The target is a tail assembly chaperone from Nymbaxtervirinae, and the sequence shown may be one domain of it.

Target sequence: MSDREFRAQLVHETTRLQPVALQIVDSVHSSGDDAGARFLDAVAEAEEVGGPMWRTSLLMVLAALVPQDRSIHSLIAWAQEDAA

Starting nanobody, numbered straight along the chain as shown: QVQLQESGGGLVQAGGSLRLSCAASGQTFSIKSVGWFRQAPGKEREFVALIYSDVDLTYYADSVQGRFTISRDNAETTVYLQMNSLKPEDTAVYYCAAAPRYASVRPSHYDYWGQGTQVTVSS

This is the structural model for those sequences.
Amino acid sequence: MSDREFRAQLVHETTRLQPVALQIVDSVHSSGDDAGARFLDAVAEAEEVGGPMWRTSLLMVLAALVPQDRSIHSLIAWAQEDAA
Amino acid sequence: QVQLQESGGGLVQAGGSLRLSCAASGQTFSIKSVGWFRQAPGKEREFVALIYSDVDLTYYADSVQGRFTISRDNAETTVYLQMNSLKPEDTAVYYCAAAPRYASVRPSHYDYWGQGTQVTVSS
Repeated sequence: MSDREFRAQLVHETTRLQPVALQIVDSVHSSGDDAGARFLDAVAEAEEVGGPMWRTSLLMVLAALVPQDRSIHSLIAWAQEDAA
Repeated sequence: QVQLQESGGGLVQAGGSLRLSCAASGQTFSIKSVGWFRQAPGKEREFVALIYSDVDLTYYADSVQGRFTISRDNAETTVYLQMNSLKPEDTAVYYCAAAPRYASVRPSHYDYWGQGTQVTVSS
């Protein structure tokens, strides 16, 4: 696969994976009993729709969604939500 | 509680166009995702298109890409599906669906469903 073909395939896969990536973001911020199941379902969908490099493509989309102007403590504050 | 009502279905010849509407009522401020699905007799319900309320992104099934356009009227709680270059294979009952989260292409991702509108494309 040429560099041009690789880049074209990557653009194709990342475009197809945008809804899946948003679904993953939503599931990790959810507090419902089914959040883990929704996360795993989204990963399975990524394999189904993403193509031969879907793991790399999904990681790239998810990484691109991380705001560059916030601390890591601020970004993971959702994991510190009170279970009360 | 969200209620969805589809309209705009009908009979059209191949190559023609139709515009479907999905009117939402109730607690519509909670909706983040609206999708269109379709079901032909004897087949499973399949994804057609989706739009999000707070992210500028639309997404389409490969079979309709370039022919169908999903859009939204910001003055009303209505989502549209413009269907151009219709083919007999597009014949189905079309459903709109909504979710209070970012949803993707599976029917199980959506909480609220309309009753459907029939689209028939004759050759």

Every structure and every outcome below is computed, so a change in binding here is a predicted one, not a measured one.

The first mutant carries two edits in CDR3, S to Y at position 104 and H to Q at position 109, and its predicted affinity goes up by a large margin. In the starting design, the binder's S104 touches the target's P19 and hydrogen-bonds to E45, while H109 hydrogen-bonds to Q23 and D41. The new Y104 lies against P19, V20 and E45, and its side chain hydrogen-bonds to the backbone of R16. Q109 now hydrogen-bonds to E45. A likely reason is that a large aromatic ring covers more of the target than a small serine can, though the pair alone cannot show how much each edit contributes. This double mutant becomes the best design so far.

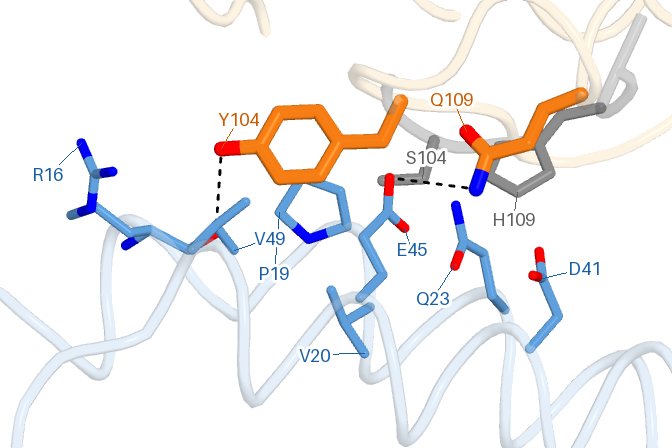
S to Y at position 104 and H to Q at position 109, with the old side chains in gray, the new ones in orange and target residues including R16, P19, Q23 and E45 in blue. Throughout, dashed lines are the polar contacts of just the one model drawn; the text counts only contacts that most of the models share.

For the mutant with Y to P at position 104, the interface with the target is predicted to bind far worse. The edit replaces the tyrosine just described, which holds P19, V20, E45 and the backbone of R16. The model does not place P104 reliably, so its contacts cannot be read. Proline has neither an aromatic ring nor a hydroxyl, which probably leaves it unable to do tyrosine's work here. The best design so far keeps Y104.

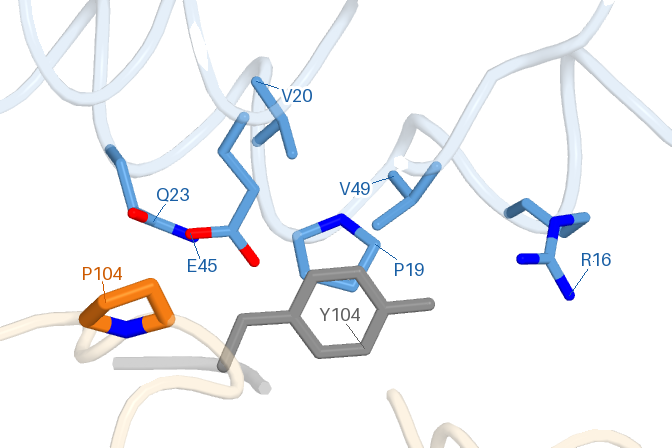
Y to P at position 104, near R16, P19, V20 and E45 of the target.

Y to F at position 52, in CDR2, is a gain for binding as the model sees it, and a plain one. Before the edit, the binder's Y52 rests on the target's L22. Afterwards F52 rests on both P19 and L22, and elsewhere L50 regains contact with P19 and Q109 adds a hydrogen bond to Q23. The tyrosine's hydroxyl had no hydrogen bond to the target, so losing it probably costs little, and a fully nonpolar ring suits the nonpolar P19 and L22. F52 is carried forward.

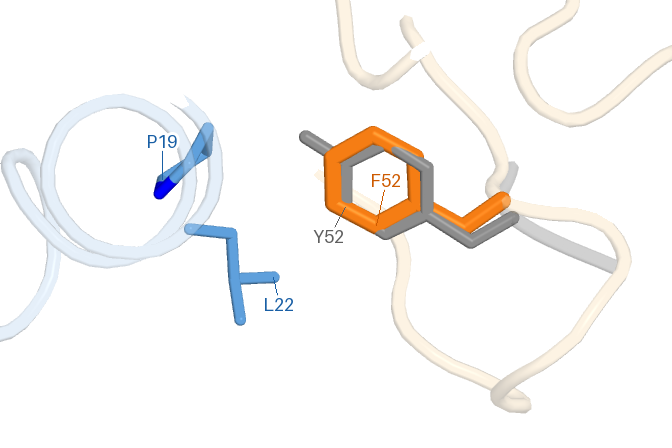
Y to F at position 52, beside P19 and L22 of the target.

The next mutant joins F to L at position 52 with R to Q at position 106, in CDR3, and together they push predicted binding sharply downward. F52 had been lying on P19 and L22. R106 had been making salt bridges to the target's acidic D41 and E48 while resting against D41, A44 and E45. Neither new side chain is placed with any confidence. Glutamine is uncharged and cannot form those salt bridges, which may explain part of the fall, but the two edits are not separated here. The best design so far is unchanged.

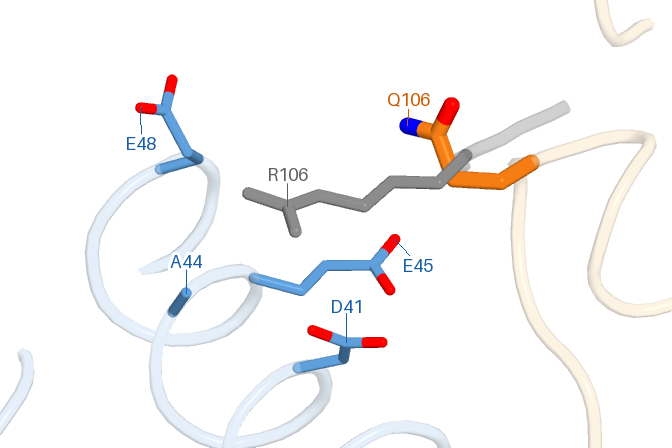
R to Q at position 106, from the mutant that also carries F to L at position 52, near D41, A44, E45 and E48 of the target.

In the event of Y to S at position 104 together with Q to R at position 109, affinity for the target will probably fall a long way. Y104 loses its ring, and Q109, which hydrogen-bonds to Q23, D41 and E45, gives way to a longer, charged side chain. The model settles on no dependable position for either replacement. Serine is probably too small to fill tyrosine's place, but the share owed to arginine stays open. Both edits are dropped.

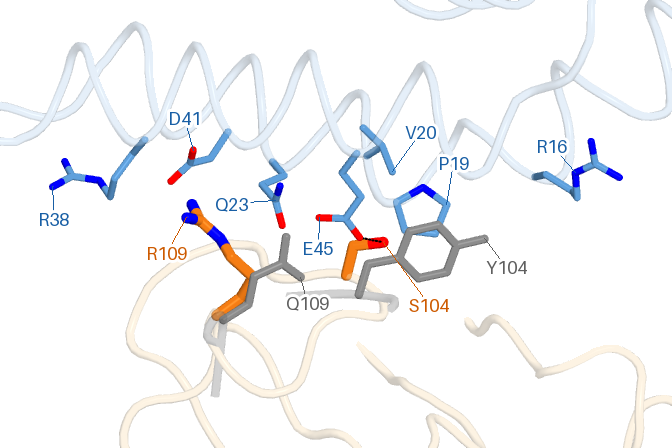
Y to S at position 104 and Q to R at position 109, near R16, P19, Q23, D41 and E45 of the target.

With R to Y tried at position 106, binding to the target drops a long way, per the model. Y106 does find contacts: it lies against E45 and V49 and hydrogen-bonds to E48. The binder's K32 also gains a salt bridge to D26. What disappears is the pair of salt bridges from R106 to D41 and E48, along with the hydrogen bond from Q109 to D41. Tyrosine is neutral, so it likely cannot replace a positive charge among these acids. R106 stays in the best design so far.

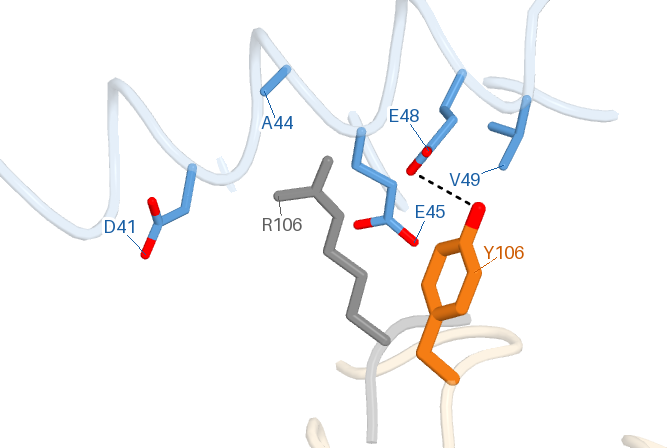
R to Y at position 106, near D41, A44, E45, E48 and V49 of the target.

The mutant with R to D at position 101, in CDR3, has its predicted affinity flagged as down, plainly though not drastically. R101 sits close to the target's R38, a pairing of like charges, so an acid might look like an improvement. Yet D101 forms no lasting contact with the target, and R106 loses its salt bridge to D41 while Q109 loses its hydrogen bonds to Q23 and D41. One possible reason is that a negative charge fits poorly near a target surface that already presents D41, E45 and E48. R101 is retained.

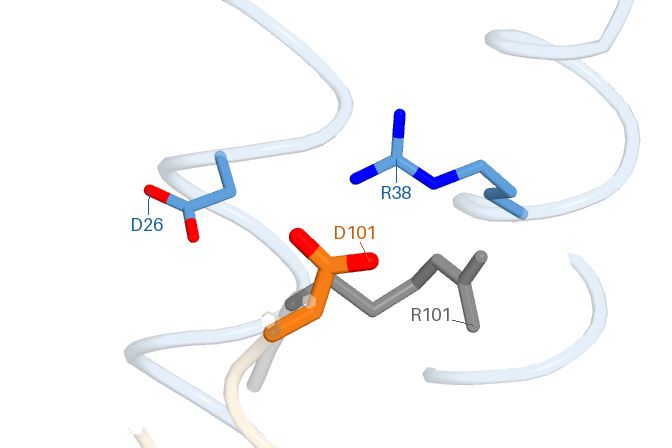
R to D at position 101, near D26 and R38 of the target.

For the mutant with V to N at position 105, in CDR3, the interface is predicted to bind far worse. V105 hydrogen-bonds to E45 through its own backbone, and its side chain lies against E45 and V49. N105 keeps the backbone hydrogen bond and the contact with E45 but leaves V49. A polar side chain is probably a poor partner for the nonpolar V49. The best design so far still has V105.

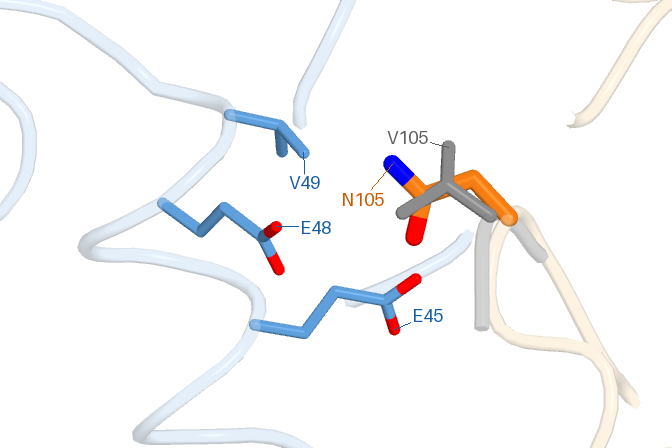
V to N at position 105, near E45, E48 and V49 of the target.

R to S at position 106 is, on the model's reckoning, a large loss for binding. S106 keeps only a marginal contact with E45. Both salt bridges, to D41 and E48, are gone, as is the hydrogen bond from Q109 to D41. Serine is small and neutral, so it probably supplies neither the reach nor the charge that arginine brings. The edit is not kept.

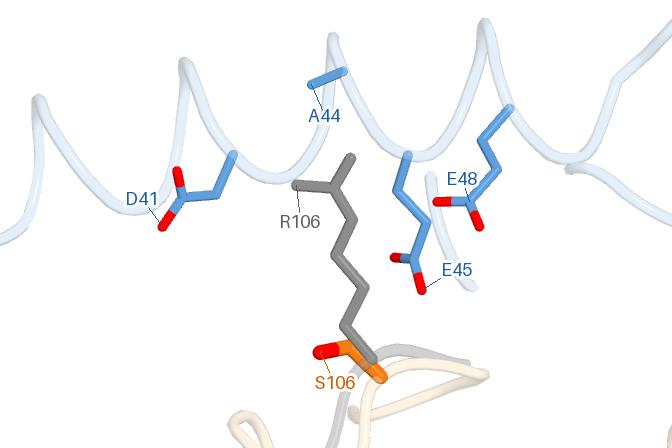
R to S at position 106, near D41, A44, E45 and E48 of the target.

Y to F at position 104 removes a single hydroxyl group, and it pushes predicted binding strongly downward. The ring remains well covered: F104 touches P19, V20, Q23, E45 and V49, more target residues than Y104 does. The hydrogen bond to the backbone of R16 is lost, however, since phenylalanine has no hydroxyl to make it. That loss is the likeliest reason, although contacts of L50 and Y59 shift as well. Y104 remains in the best design so far.

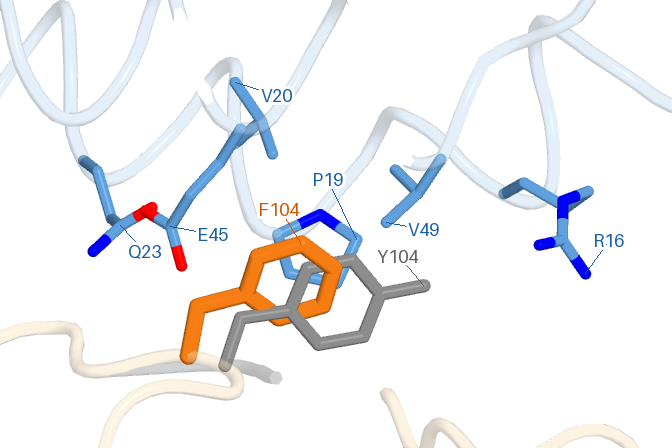
Y to F at position 104, near R16, P19, V20, Q23, E45 and V49 of the target.

In the event of Y to M at position 59, at the CDR2 end of the interface, affinity for the target will probably increase, by a plain step. Y59 hydrogen-bonds to Q18 and touches Q18 and P19. M59 gives up the hydrogen bond and lies against R16 and P19, while the neighboring L57 gains contact with Q18 and P19. Methionine is flexible and nonpolar, which may let this edge of the binder settle more closely on P19. M59 joins the best design so far.

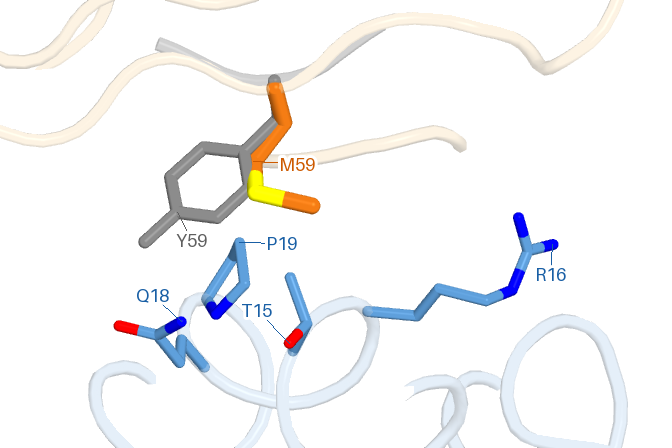
Y to M at position 59, near T15, R16, Q18 and P19 of the target.

With Y to S tried alone at position 104, binding to the target drops far, per the model. S104 hydrogen-bonds to E45, as serine did in the starting design, but the contacts with R16, P19, V20 and V49 vanish. R106 also loses its salt bridge to D41. Serine is probably just too small for this site. Because the edit stands alone, it suggests that tyrosine accounts for a good part of the gain in the first mutant. The design goes on with Y104.

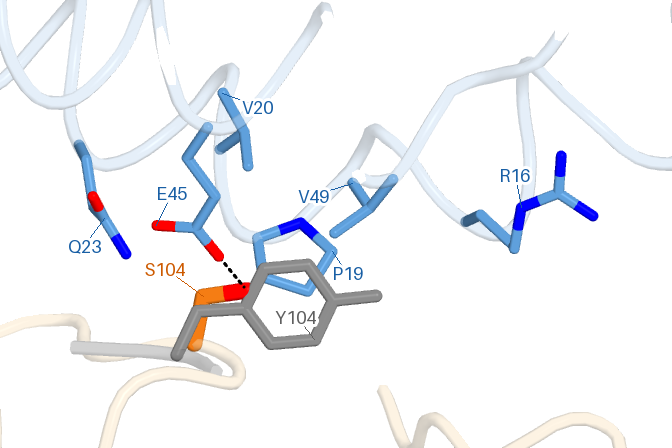
Y to S at position 104, near R16, P19, V20, E45 and V49 of the target.

The mutant with Q to Y at position 109 has its predicted affinity marked down, by a plain amount. Q109 hydrogen-bonds to Q23, D41 and E45. Y109 lies against Q23 and D41 and hydrogen-bonds to the backbone of D41, and K32 gains a salt bridge to D26, but R106 loses its own to D41. The larger ring probably disturbs a crowded, polar corner that glutamine suits. Q109 is kept.

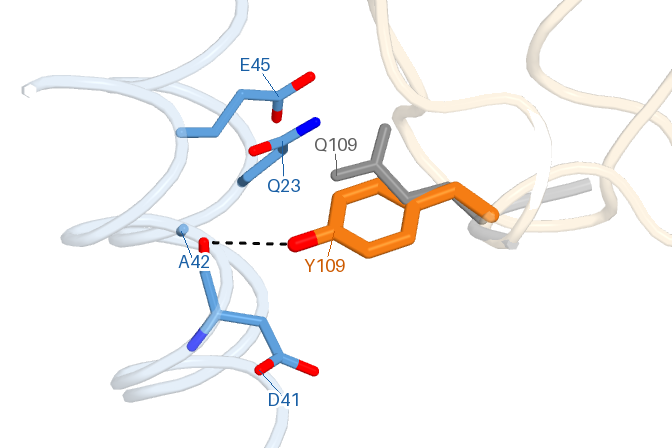
Q to Y at position 109, near Q23, D41, A42 and E45 of the target.

For the mutant with K to E at position 32, in CDR1, and F to P at position 52, the interface is predicted to bind worse, again plainly rather than drastically. K32 only grazes D26 beforehand, and E32 makes no lasting contact. P52 likewise loses F52's hold on P19 and L22. The missing aromatic ring is a plausible cause, and so is an acid placed near the acidic D26; the pair does not tell them apart. Neither edit is carried forward.

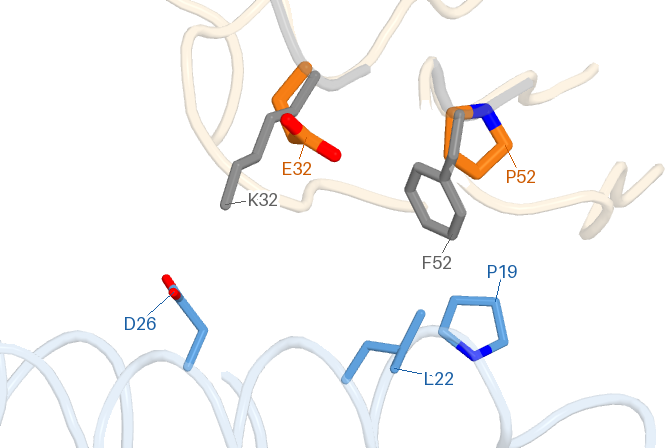
F to P at position 52 and K to E at position 32, near P19, L22 and D26 of the target.

L to Y at position 50, in CDR2, joined with Y to N at position 104, is a large loss for binding in the model's view. Y50 gains on paper, touching P19 and E45 and hydrogen-bonding to Q23 and E45. N104, however, touches only E45, without the contacts to R16, P19, V20 and V49 that Y104 had. Asparagine is probably too small and polar to stand in for tyrosine, but the effect of Y50 by itself is unknown. The best design so far holds its place.

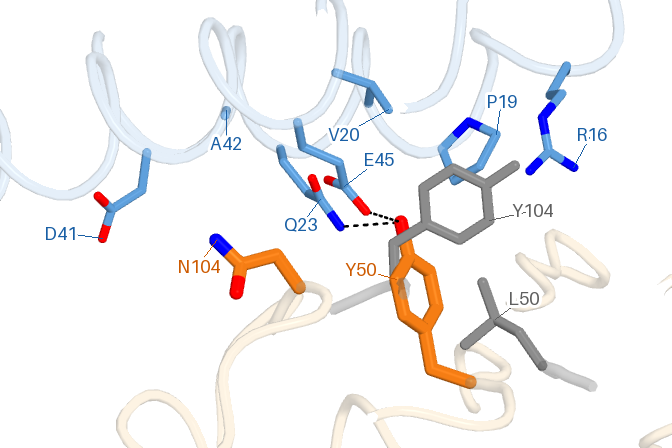
Y to N at position 104 and L to Y at position 50, near R16, P19, V20, Q23 and E45 of the target.

R to Y at position 106 with Q to R at position 109 pushes predicted binding sharply downward. The positive charge moves from one position to the other, but the model gives no trustworthy placement for either side chain. R106 had bridged D41 and E48, and Q109 had hydrogen-bonded to Q23, D41 and E45. A charge at 109 apparently does not make up for the one lost at 106, though its own effect is not isolated. Both edits are set aside.

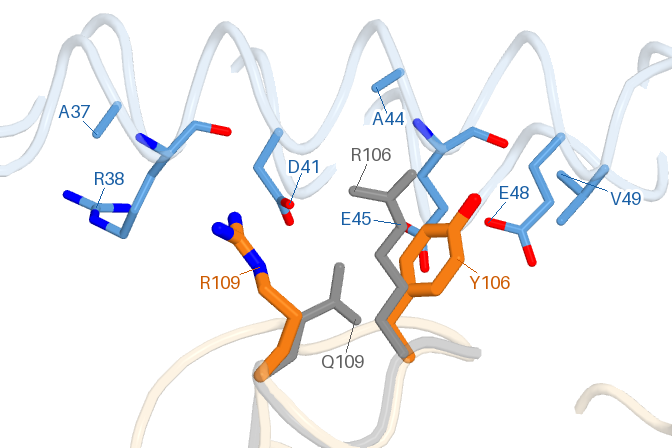
R to Y at position 106 and Q to R at position 109, laid onto the earlier design's pose, near D41, E45, E48 and V49 of the target.

In the event of V to K at position 105, affinity for the target will probably decrease, and by a lot. K105 keeps the backbone hydrogen bond to E45 and still touches V49, but its charge now sits close to the target's R16, which is also positive. R106 loses its contact with A44 and its backbone hydrogen bond to E45. Repulsion between like charges is a likely reason. V105 stays.

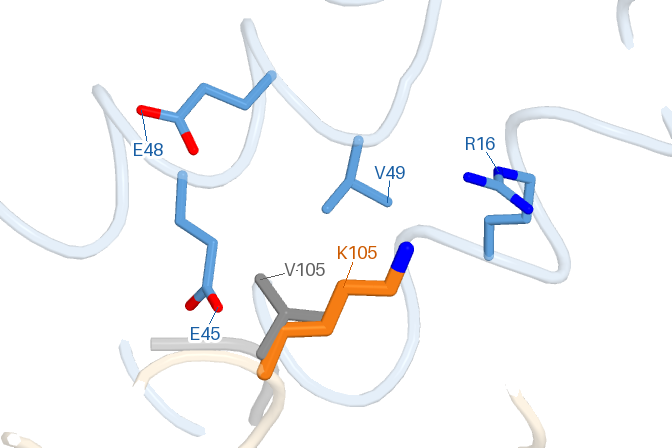
V to K at position 105, near R16, E45, E48 and V49 of the target.

With Y to L tried at both position 102 and position 104, in CDR3, binding to the target drops far, per the model. Y102 lies against L22, Q23 and D26 and hydrogen-bonds to Q23 through its backbone; Y104 does the work already described. Neither leucine is placed with confidence. Leucine is nonpolar but lacks the ring and hydroxyl, which probably matters at 104 at least, while the share of 102 cannot be separated. The best design so far is left as it was.

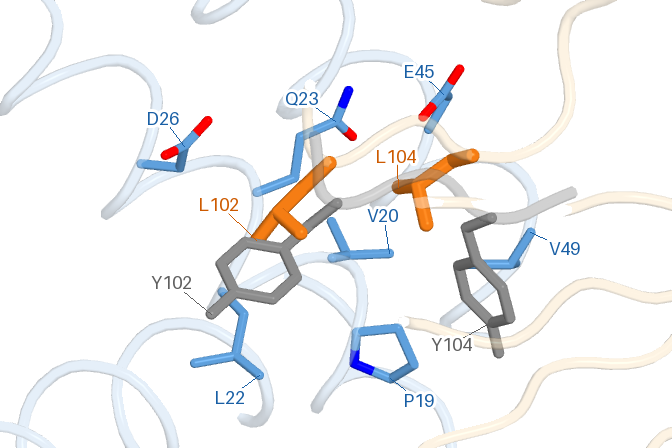
Y to L at position 104 and Y to L at position 102, near P19, V20, L22, Q23 and D26 of the target.

The overall best is therefore the mutant with F52, M59, Y104 and Q109, predicted to bind far better than the starting design, with moderate confidence in its modelled interface.

Final sequence: QVQLQESGGGLVQAGGSLRLSCAASGQTFSIKSVGWFRQAPGKEREFVALIFSDVDLTMYADSVQGRFTISRDNAETTVYLQMNSLKPEDTAVYYCAAAPRYAYVRPSQYDYWGQGTQVTVSS

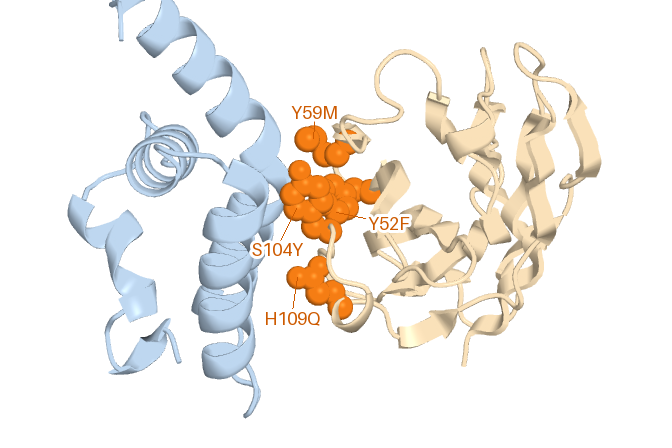
The whole final complex, with the target in pale blue, the binder in pale orange and the side chains that differ from the start as orange spheres.

What this target wants, as far as the predictions go, is a nonpolar CDR2 beside a CDR3 that mixes an aromatic ring, a positive charge and a few polar contacts. Position 104 carries the most evidence. The predictions favor tyrosine, which offers both a ring for P19 and V20 and a hydroxyl for the backbone of R16; proline, serine and even phenylalanine each fall far short alone. Position 106 favors arginine, facing D41 and E48, and neutral serine or tyrosine should be avoided. Position 105 favors a small nonpolar side chain near V49, not asparagine or lysine.

In CDR2, position 52 favors phenylalanine over tyrosine against P19 and L22, while leucine and proline there were tried only alongside other edits. Position 59 favors methionine over tyrosine, even at the cost of a hydrogen bond. At position 109 glutamine is favored over tyrosine, but its advantage over histidine or arginine was never isolated. At position 101 aspartate is best avoided, despite the nearby R38. Positions 50 and 102 changed only in company, so keeping their leucine and tyrosine is the cautious choice, not a tested rule.